# Mutational analysis of an antibody Fv modelled against a HicB-like antitoxin

The surface covered by the binder ran across a group of β-strands, their loops and a neighbouring helix, where hydrophobic side chains lay among acidic ones. It belonged to a HicB-like antitoxin domain-containing protein from *Brevundimonas*.

Target sequence: MATRTYIAVVEESSQGGYGVWFPDLPGCVSAGDDLDEACTNAVEALSLHLDGMIEDGQEPPEARSMDQVDKDLDKPAGRFIYSAITAEVEDDGERVNVYLPKSLLTQIKRFGERTGIDNRSTFLRLAARQYLNFERGGETVKIKASRTMSGVRVKPKGKKAEAAS

Starting antibody Fv: VH: QVQLQESGPGLVKPSETLSLTCTVSGGSMKKYIDSWIRQPPGKGLEWIGYIFDSKWEVYNPSLRSRVTISVDTSKNQFSLKLSSVTAADTAVYYCARGYGLGSYTVGSFDIWGQGTMVTVSS VL: DIQMTQSPSSLSASVGDRVTITCQASQDLFRLLNWYQQKPGKAPKLLIYDARKLHTGVPSRFSGSGSGTDFTFTISSLQPEDIATYYCQQNFNPPFTFGLGTKVDIK

Here is the predicted structure of the unmutated complex.
Amino acid sequence: MATRTYIAVVEESSQGGYGVWFPDLPGCVSAGDDLDEACTNAVEALSLHLDGMIEDGQEPPEARSMDQVDKDLDKPAGRFIYSAITAEVEDDGERVNVYLPKSLLTQIKRFGERTGIDNRSTFLRLAARQYLNFERGGETVKIKASRTMSGVRVKPKGKKAEAAS
Amino acid sequence: QVQLQESGPGLVKPSETLSLTCTVSGGSMKKYIDSWIRQPPGKGLEWIGYIFDSKWEVYNPSLRSRVTISVDTSKNQFSLKLSSVTAADTAVYYCARGYGLGSYTVGSFDIWGQGTMVTVSS
Amino acid sequence: DIQMTQSPSSLSASVGDRVTITCQASQDLFRLLNWYQQKPGKAPKLLIYDARKLHTGVPSRFSGSGSGTDFTFTISSLQPEDIATYYCQQNFNPPFTFGLGTKVDIK
Repeated sequence: MATRTYIAVVEESSQGGYGVWFPDLPGCVSAGDDLDEACTNAVEALSLHLDGMIEDGQEPPEARSMDQVDKDLDKPAGRFIYSAITAEVEDDGERVNVYLPKSLLTQIKRFGERTGIDNRSTFLRLAARQYLNFERGGETVKIKASRTMSGVRVKPKGKKAEAAS
Repeated sequence: QVQLQESGPGLVKPSETLSLTCTVSGGSMKKYIDSWIRQPPGKGLEWIGYIFDSKWEVYNPSLRSRVTISVDTSKNQFSLKLSSVTAADTAVYYCARGYGLGSYTVGSFDIWGQGTMVTVSS
Repeated sequence: DIQMTQSPSSLSASVGDRVTITCQASQDLFRLLNWYQQKPGKAPKLLIYDARKLHTGVPSRFSGSGSGTDFTFTISSLQPEDIATYYCQQNFNPPFTFGLGTKVDIK
């Protein structure tokens, strides 16, 4: 299990939440109601994005340093911070057989048809990582998220994420 | 199944604000990219902006100074306001949706509304 | 902004002909390119995503290929119901930009 770290831009939304994007990974985005949620969701988004690139035979781009990103960034007009987001990446895959209820498999297929997640393995990987990140996010987001910018205070949110709806 | 439907006035006077609403039925806005896209008569498509997960908006730089996309989660709706309109803003306006996670789904629009024609005329 | 140059602007072909449309991007997109079909008076319909992947329910006569800056969309055997305008669109970075379209008619 390898890890990769990329610089993310975390910016305030006029809607009262936060958006996250990765200058080195076009199309990799996340959001949340507060910083903790946005950064936790960003770990999931980064992992899925990198896994998708590797699955498709694409080499993930080299991560630039914060200084390199800052020099070239088209900076948001509003308040933002940089965060270093680390995600686990599947270096090697292993084929496994699983038994799932037929009704669940039908639901997975219908979800994929709506969303463009077009194979069972990708869906299961997403679901597994989301569950693992949910269990970990209540405890680890405080450690991995960059939180301090000059003149900005970030309070850790409580560690408990409630059941998914 | 998810459906998108545009609504709003079909005629707007120059210099006023164009205002449209897209109603999402049969699903939530969670983890989706919901966009406004327009097409002038007989011309190509222009992406206006999106709102992601009902929380975060991103705009086309060419329109950023005049555009606001907002959400009303209680009505499962997102809206477009385009200020200071001219005849160049005459177009069919679409709302469109893609899933917001994955290496290829952000900005791929597989669900579209039927479109609404907005004419800017005195 | 990423410019999308689509060619040709229009074409006419007979039923059963192979039709090819090209799209060139002003920068490397990897595979983040989509193809849409738009019939008169209707919204665009997604046909191909990730440059090569057929969207669910789209007939197998439609295909896409390419990566980087050069992309191709093919109809292997043109059918009467394929009369439409076809657009490429990049989803690499906002603003998401479209080609100018290719109008396909039957002779």

Residues were numbered sequentially along each chain, not by an antibody convention. Nothing was measured: structures were predicted, and binding changes reflected how the model rated each variant's interface. Each mutation was made in, and compared with, the best design so far, termed the parent.

## 1. Light Asn93Arg

Light Asn93, in CDR-L3, rested against target Pro26. Its replacement by arginine gave a predicted gain and was carried forward. The arginine made no consistent target contact, but heavy Tyr104 now met target Met53 and Asp56, while heavy Val106 lost target Val29. Any benefit was therefore probably indirect.

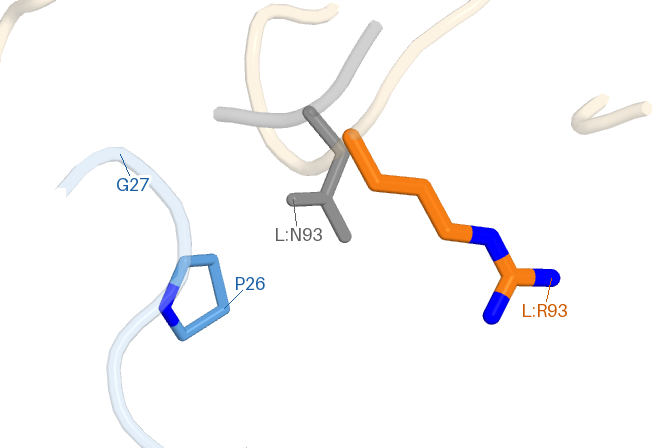
Light Asn93Arg beside target Pro26 and Gly27, with the old side chain gray, the new one orange and target residues blue. Throughout, dashed lines are the polar contacts of just the one model drawn; a bond that most other predictions lack is treated as absent in the text.

## 2. Heavy Lys30Ser

Heavy Lys30, in CDR-H1, had no stable contact with the target. Serine was predicted to be neutral, and the parent was retained. The serine only grazed target Arg114, suggesting that neither side chain contributed much in this pose.

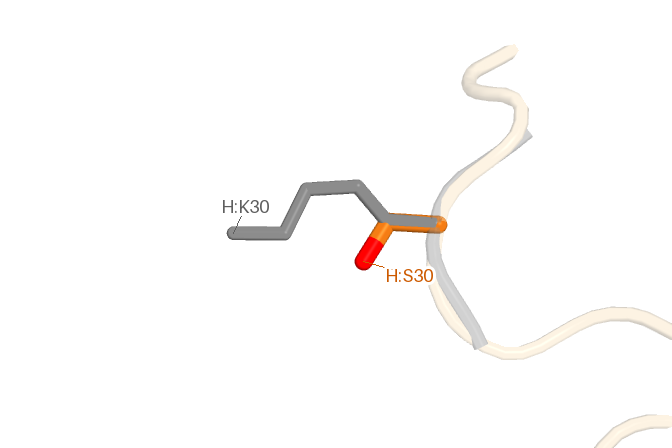
Heavy Lys30Ser, with the parent laid onto the new pose and no target residue near enough to draw.

## 3. Heavy Glu57Asp

Heavy Glu57, in CDR-H2, hydrogen-bonded to target Ser13 and Ser14, including the latter's backbone. With aspartate the modelled interaction got stronger, and this variant became the parent. The hydrogen bonds persisted, and neighbouring heavy Trp56 gained contact with target Ser13. The shorter side chain may have drawn the loop closer while offering the same carboxylate.

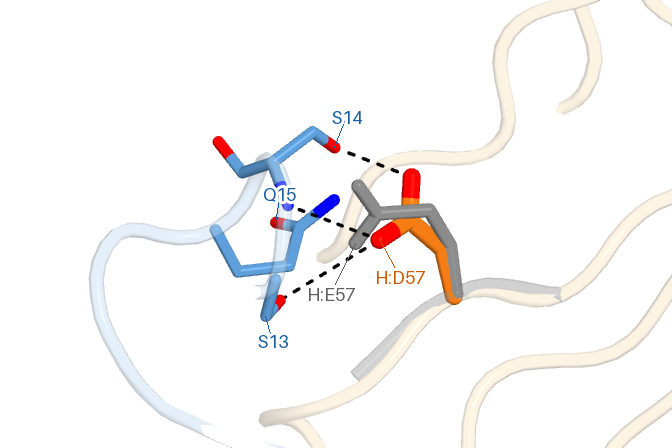
Heavy Glu57Asp beside target Ser13, Ser14 and Gln15, with the parent laid onto the new pose.

## 4. Heavy Leu101Met

In CDR-H3, heavy Leu101 lay against target Ala45. Methionine left predicted binding essentially unchanged and was not adopted. It kept the same contact, as might be expected of a hydrophobic side chain of similar size.

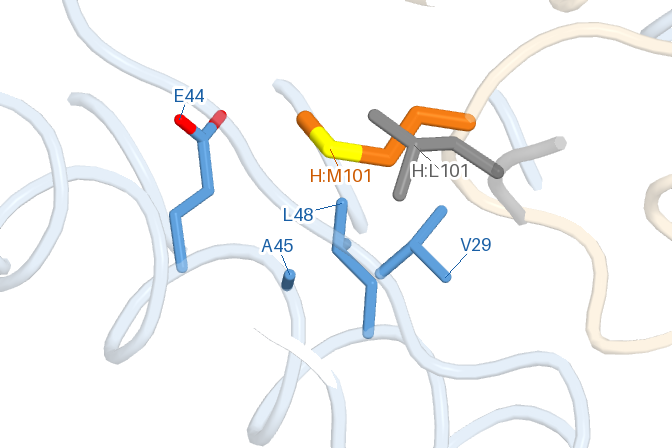
Heavy Leu101Met with target Val29, Glu44, Ala45 and Leu48.

## 5. Heavy Ser28Glu

Heavy Ser28, in CDR-H1, touched target Arg114 and hydrogen-bonded to its backbone. Glutamate produced a predicted loss and was discarded. It found no lasting partner, the pose shifted, and heavy Tyr104 lost its packing against target Asp56. A long, charged side chain probably could not replace a small hydroxyl so near the target backbone.

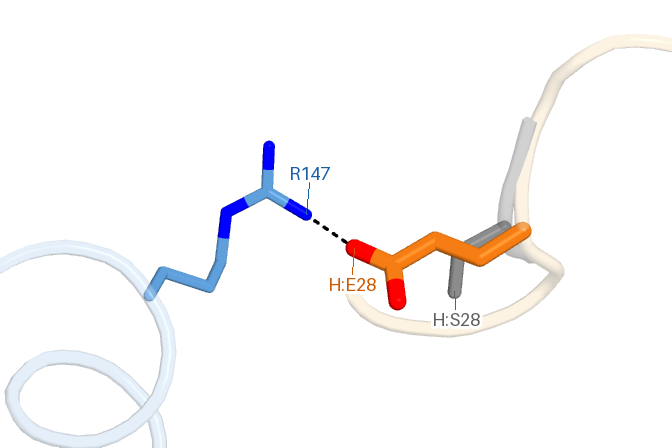
Heavy Ser28Glu and target Arg147, with the parent laid onto the new pose.

## 6. Light Leu32Val

Light Leu32, in CDR-L1, contacted target Pro26. By the model, the valine variant was about as likely to bind, so the parent stood. Although the pose moved, valine still reached the proline, so a smaller hydrophobic residue apparently sufficed.

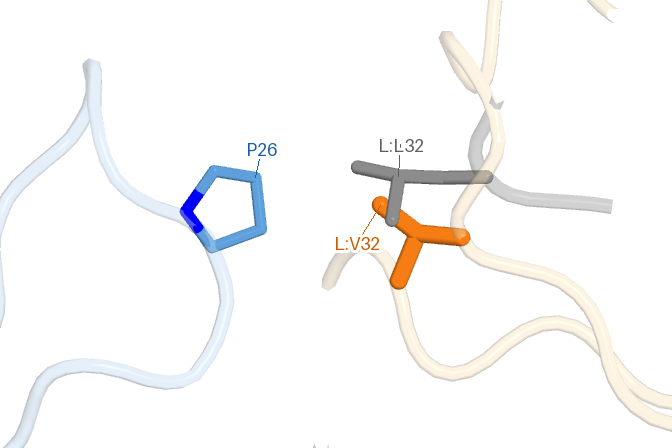
Light Leu32Val beside target Pro26.

## 7. Light Leu54Pro

Light Leu54, in CDR-L2, made no persistent target contact. Proline brought neither a predicted gain nor a loss and was not kept. It too did not engage the target, which probably explained the tolerance, although a hydrogen bond appeared elsewhere between heavy Asp57 and target Gln15.

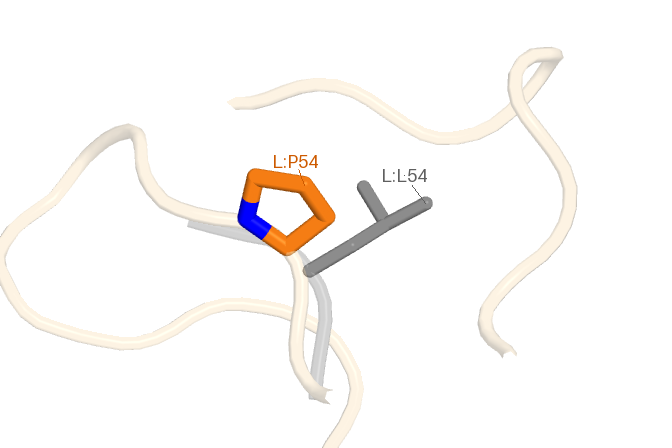
Light Leu54Pro, with no target residue close enough to draw.

## 8. Heavy Trp56Thr

Heavy Trp56, in CDR-H2, lay across target strand residues Glu11, Ser13, Gly19, Val20, Trp21 and Val29, and hydrogen-bonded to Glu11. Threonine was predicted to be strongly deleterious and was rejected. The model could no longer place the binder with confidence, so new contacts could not be assigned. The broad indole ring probably served as an anchor that threonine was too small to replace.

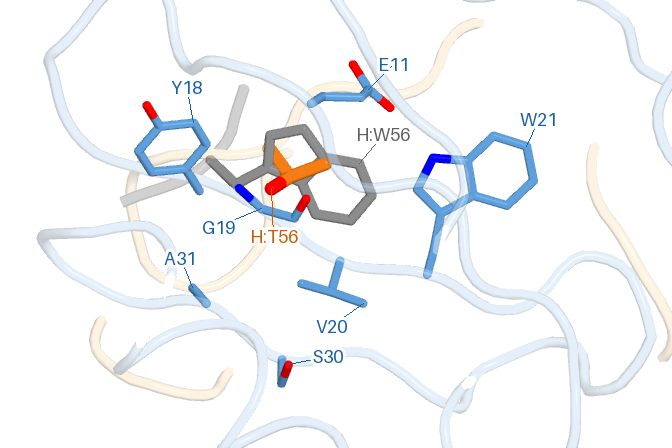
Heavy Trp56Thr with target residues including Glu11, Gly19, Val20 and Trp21.

## 9. Heavy Lys31Arg

Heavy Lys31, in CDR-H1, formed a salt bridge with target Glu44 and touched target Thr115. Arginine yielded a large predicted gain and was carried forward. It preserved these contacts, hydrogen-bonded to the backbone of target Thr115 and reached target Gly116 and Ile117. Heavy Val2 and Ser28 also engaged target Glu113, and heavy Lys30 met target Thr115. The flat guanidinium group, rich in hydrogen-bond donors, may have let one residue hold both the acidic helix and this second target segment.

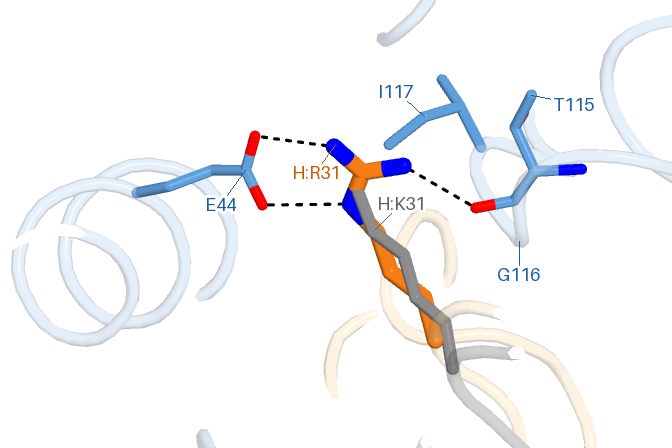
Heavy Lys31Arg with target Glu44, Thr115, Gly116 and Ile117.

## 10. Heavy Lys55Ala

Heavy Lys55, in CDR-H2, ran along target Ala31, Gly32 and Asp33, formed salt bridges with target Asp33 and Glu37, and bonded through its backbone to target Ser13. With alanine the modelled interaction got much weaker, and the parent was retained. Of those contacts, only the backbone bond and the Gly32 contact survived. The pose shifted, bringing heavy Asp53 near the like-charged target Glu37. Losing a positive charge at this acidic patch was the likely cause, and a new salt bridge from heavy Lys30 to target Asp33 evidently did not compensate.

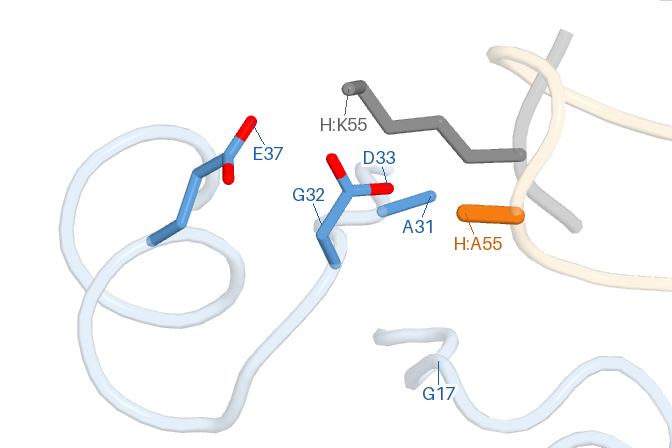
Heavy Lys55Ala with target residues including Ala31, Gly32, Asp33 and Glu37.

## 11. Light Phe92Tyr

Light Phe92, in CDR-L3, sat against target Pro26. Tyrosine was neutral in the prediction and was not adopted. The proline contact remained, and the added hydroxyl appeared to contribute nothing.

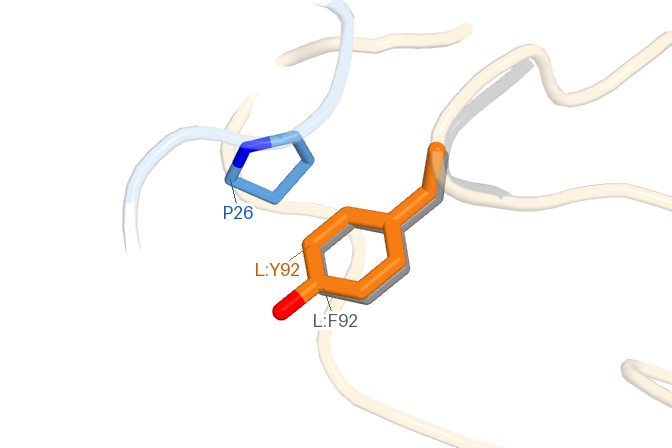
Light Phe92Tyr beside target Pro26.

## 12. Heavy Tyr99Arg

Heavy Tyr99, in CDR-H3, only brushed target Asp118. The modelled interaction held steady with arginine, leaving the parent in place. Contact with the aspartate stayed marginal, and light Arg31 lost its packing against target Gln58. An opposite charge nearby was apparently insufficient to create a salt bridge.

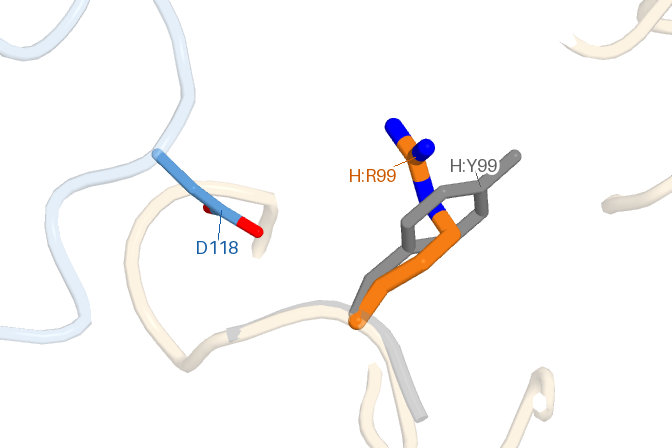
Heavy Tyr99Arg near target Asp118.

## 13. Heavy Phe52Thr

Heavy Phe52, in CDR-H2, covered target strand residues Val29, Ser30 and Ala31. The threonine variant was far less likely to bind, by the model, and was discarded. Threonine reached only Ala31, the pose changed, and heavy Val2, Arg31 and Tyr32 lost contacts with target Glu113, Ile117 and Gly112, respectively. The ring probably both covered the strand and helped orient the rest of the heavy chain.

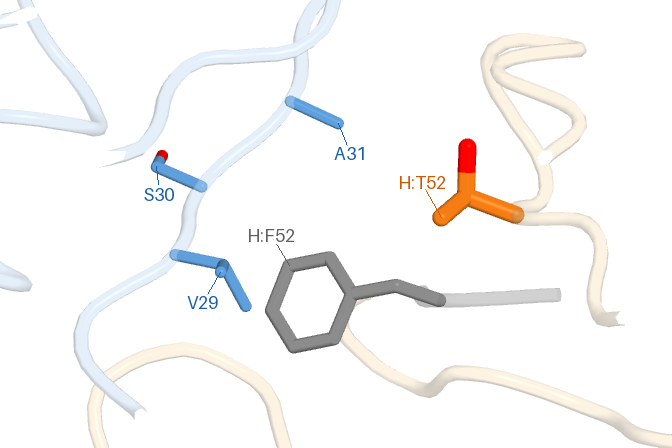
Heavy Phe52Thr with target Val29, Ser30 and Ala31.

## 14. Heavy Leu101Asp

In this parent, heavy Leu101 touched target Ala45 and Leu48 and shared a main-chain hydrogen bond with target Gly116. Aspartate was predicted to be deleterious and was not kept. It held no stable contact, and heavy Val2, Ser28 and Lys30 lost contacts with target Glu113 or Thr115. Since methionine had been tolerated in an earlier parent, this nonpolar helical patch seemed to accept different hydrophobic shapes but to disfavor a carboxylate.

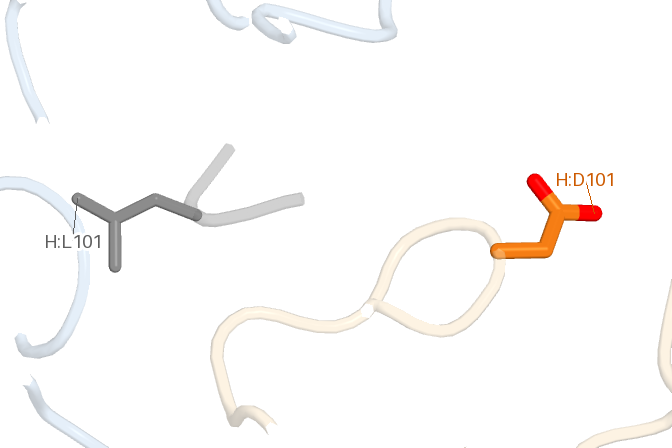
Heavy Leu101Asp, with the parent laid onto the new pose and no target residue near enough to draw.

## 15. Heavy Gly102Ser

The backbone of heavy Gly102, in CDR-H3, hydrogen-bonded to target Thr122 and the backbone of target Gly116. Serine led to a predicted loss, so glycine stayed. These bonds disappeared, as did backbone bonds from heavy Leu101 to target Gly116 and from heavy Ser103 to target Asp118. Glycine probably permitted a close approach or loop conformation that even a small side chain hindered.

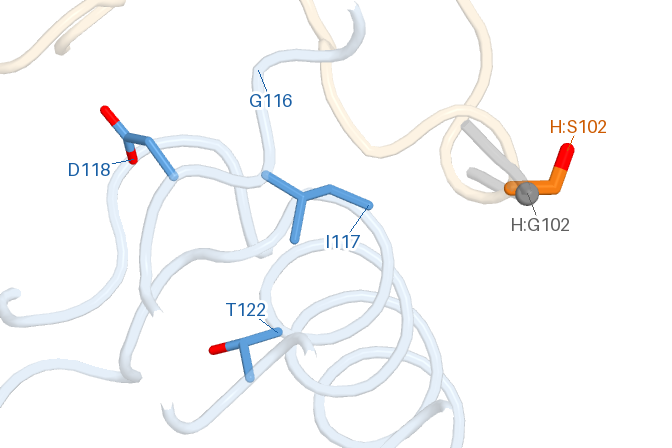
Heavy Gly102Ser with target Gly116, Ile117, Asp118 and Thr122.

## 16. Heavy Ser28Asp

Heavy Ser28 now shared a main-chain hydrogen bond with target Glu113, besides its contacts with target Arg114. Aspartate caused a large predicted loss and was rejected. It scarcely reached the arginine, and heavy Val2 and Lys30 lost their hold on this segment, although heavy Tyr32 gained a bond to the backbone of target Glu113. Since glutamate had also been unfavorable, charge seemed a likelier cause than length: a carboxylate cannot donate a hydrogen bond to a backbone carbonyl, and target Glu113 may have repelled it.

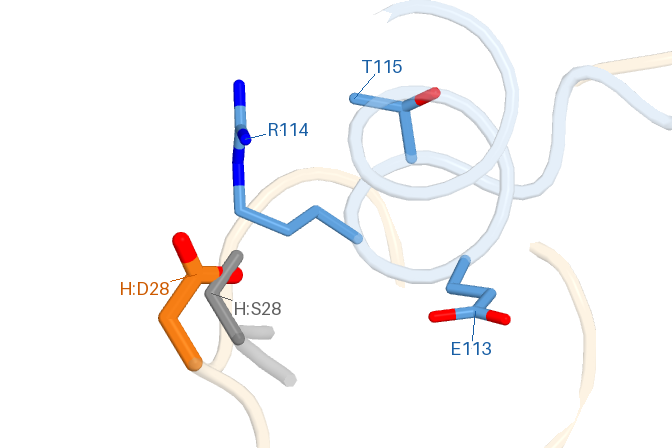
Heavy Ser28Asp with target Glu113, Arg114 and Thr115.

## The final design and the target's preferences

The best design combined light Asn93Arg, heavy Glu57Asp and heavy Lys31Arg. It showed a large predicted gain over the start, with a confidently modelled interface.

Final sequence: VH: QVQLQESGPGLVKPSETLSLTCTVSGGSMKRYIDSWIRQPPGKGLEWIGYIFDSKWDVYNPSLRSRVTISVDTSKNQFSLKLSSVTAADTAVYYCARGYGLGSYTVGSFDIWGQGTMVTVSS VL: DIQMTQSPSSLSASVGDRVTITCQASQDLFRLLNWYQQKPGKAPKLLIYDARKLHTGVPSRFSGSGSGTDFTFTISSLQPEDIATYYCQQNFRPPFTFGLGTKVDIK

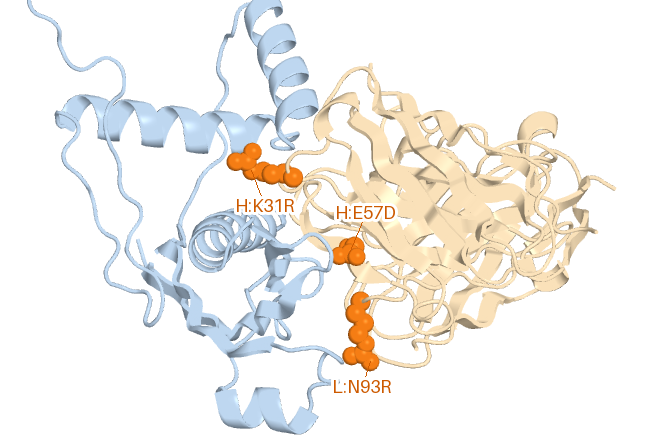
The final complex, with the target pale blue, the binder pale orange and side chains differing from the start as orange spheres.

The predictions favored an interface carried mainly by the heavy chain. On the target's strands, they favored large aromatic residues at heavy 52 and 56, with aspartate rather than glutamate at heavy 57. Acidic patches were best met by long, positive side chains: heavy Lys55 at target Asp33 and Glu37, and heavy Arg31 linking target Glu44 to the segment around target Thr115. Close backbone contact with that segment appeared to rely on small residues, heavy Ser28 and Gly102, while target Ala45 and Leu48 suited a hydrophobic residue at heavy 101.

On the light chain, positions 32 and 92 tolerated conservative mutations beside target Pro26, and arginine was favored at 93 without a direct contact to explain it. The predictions argued against shrinking heavy Phe52, Lys55 or Trp56, placing acids at heavy 28 or 101, and adding a side chain at heavy 102.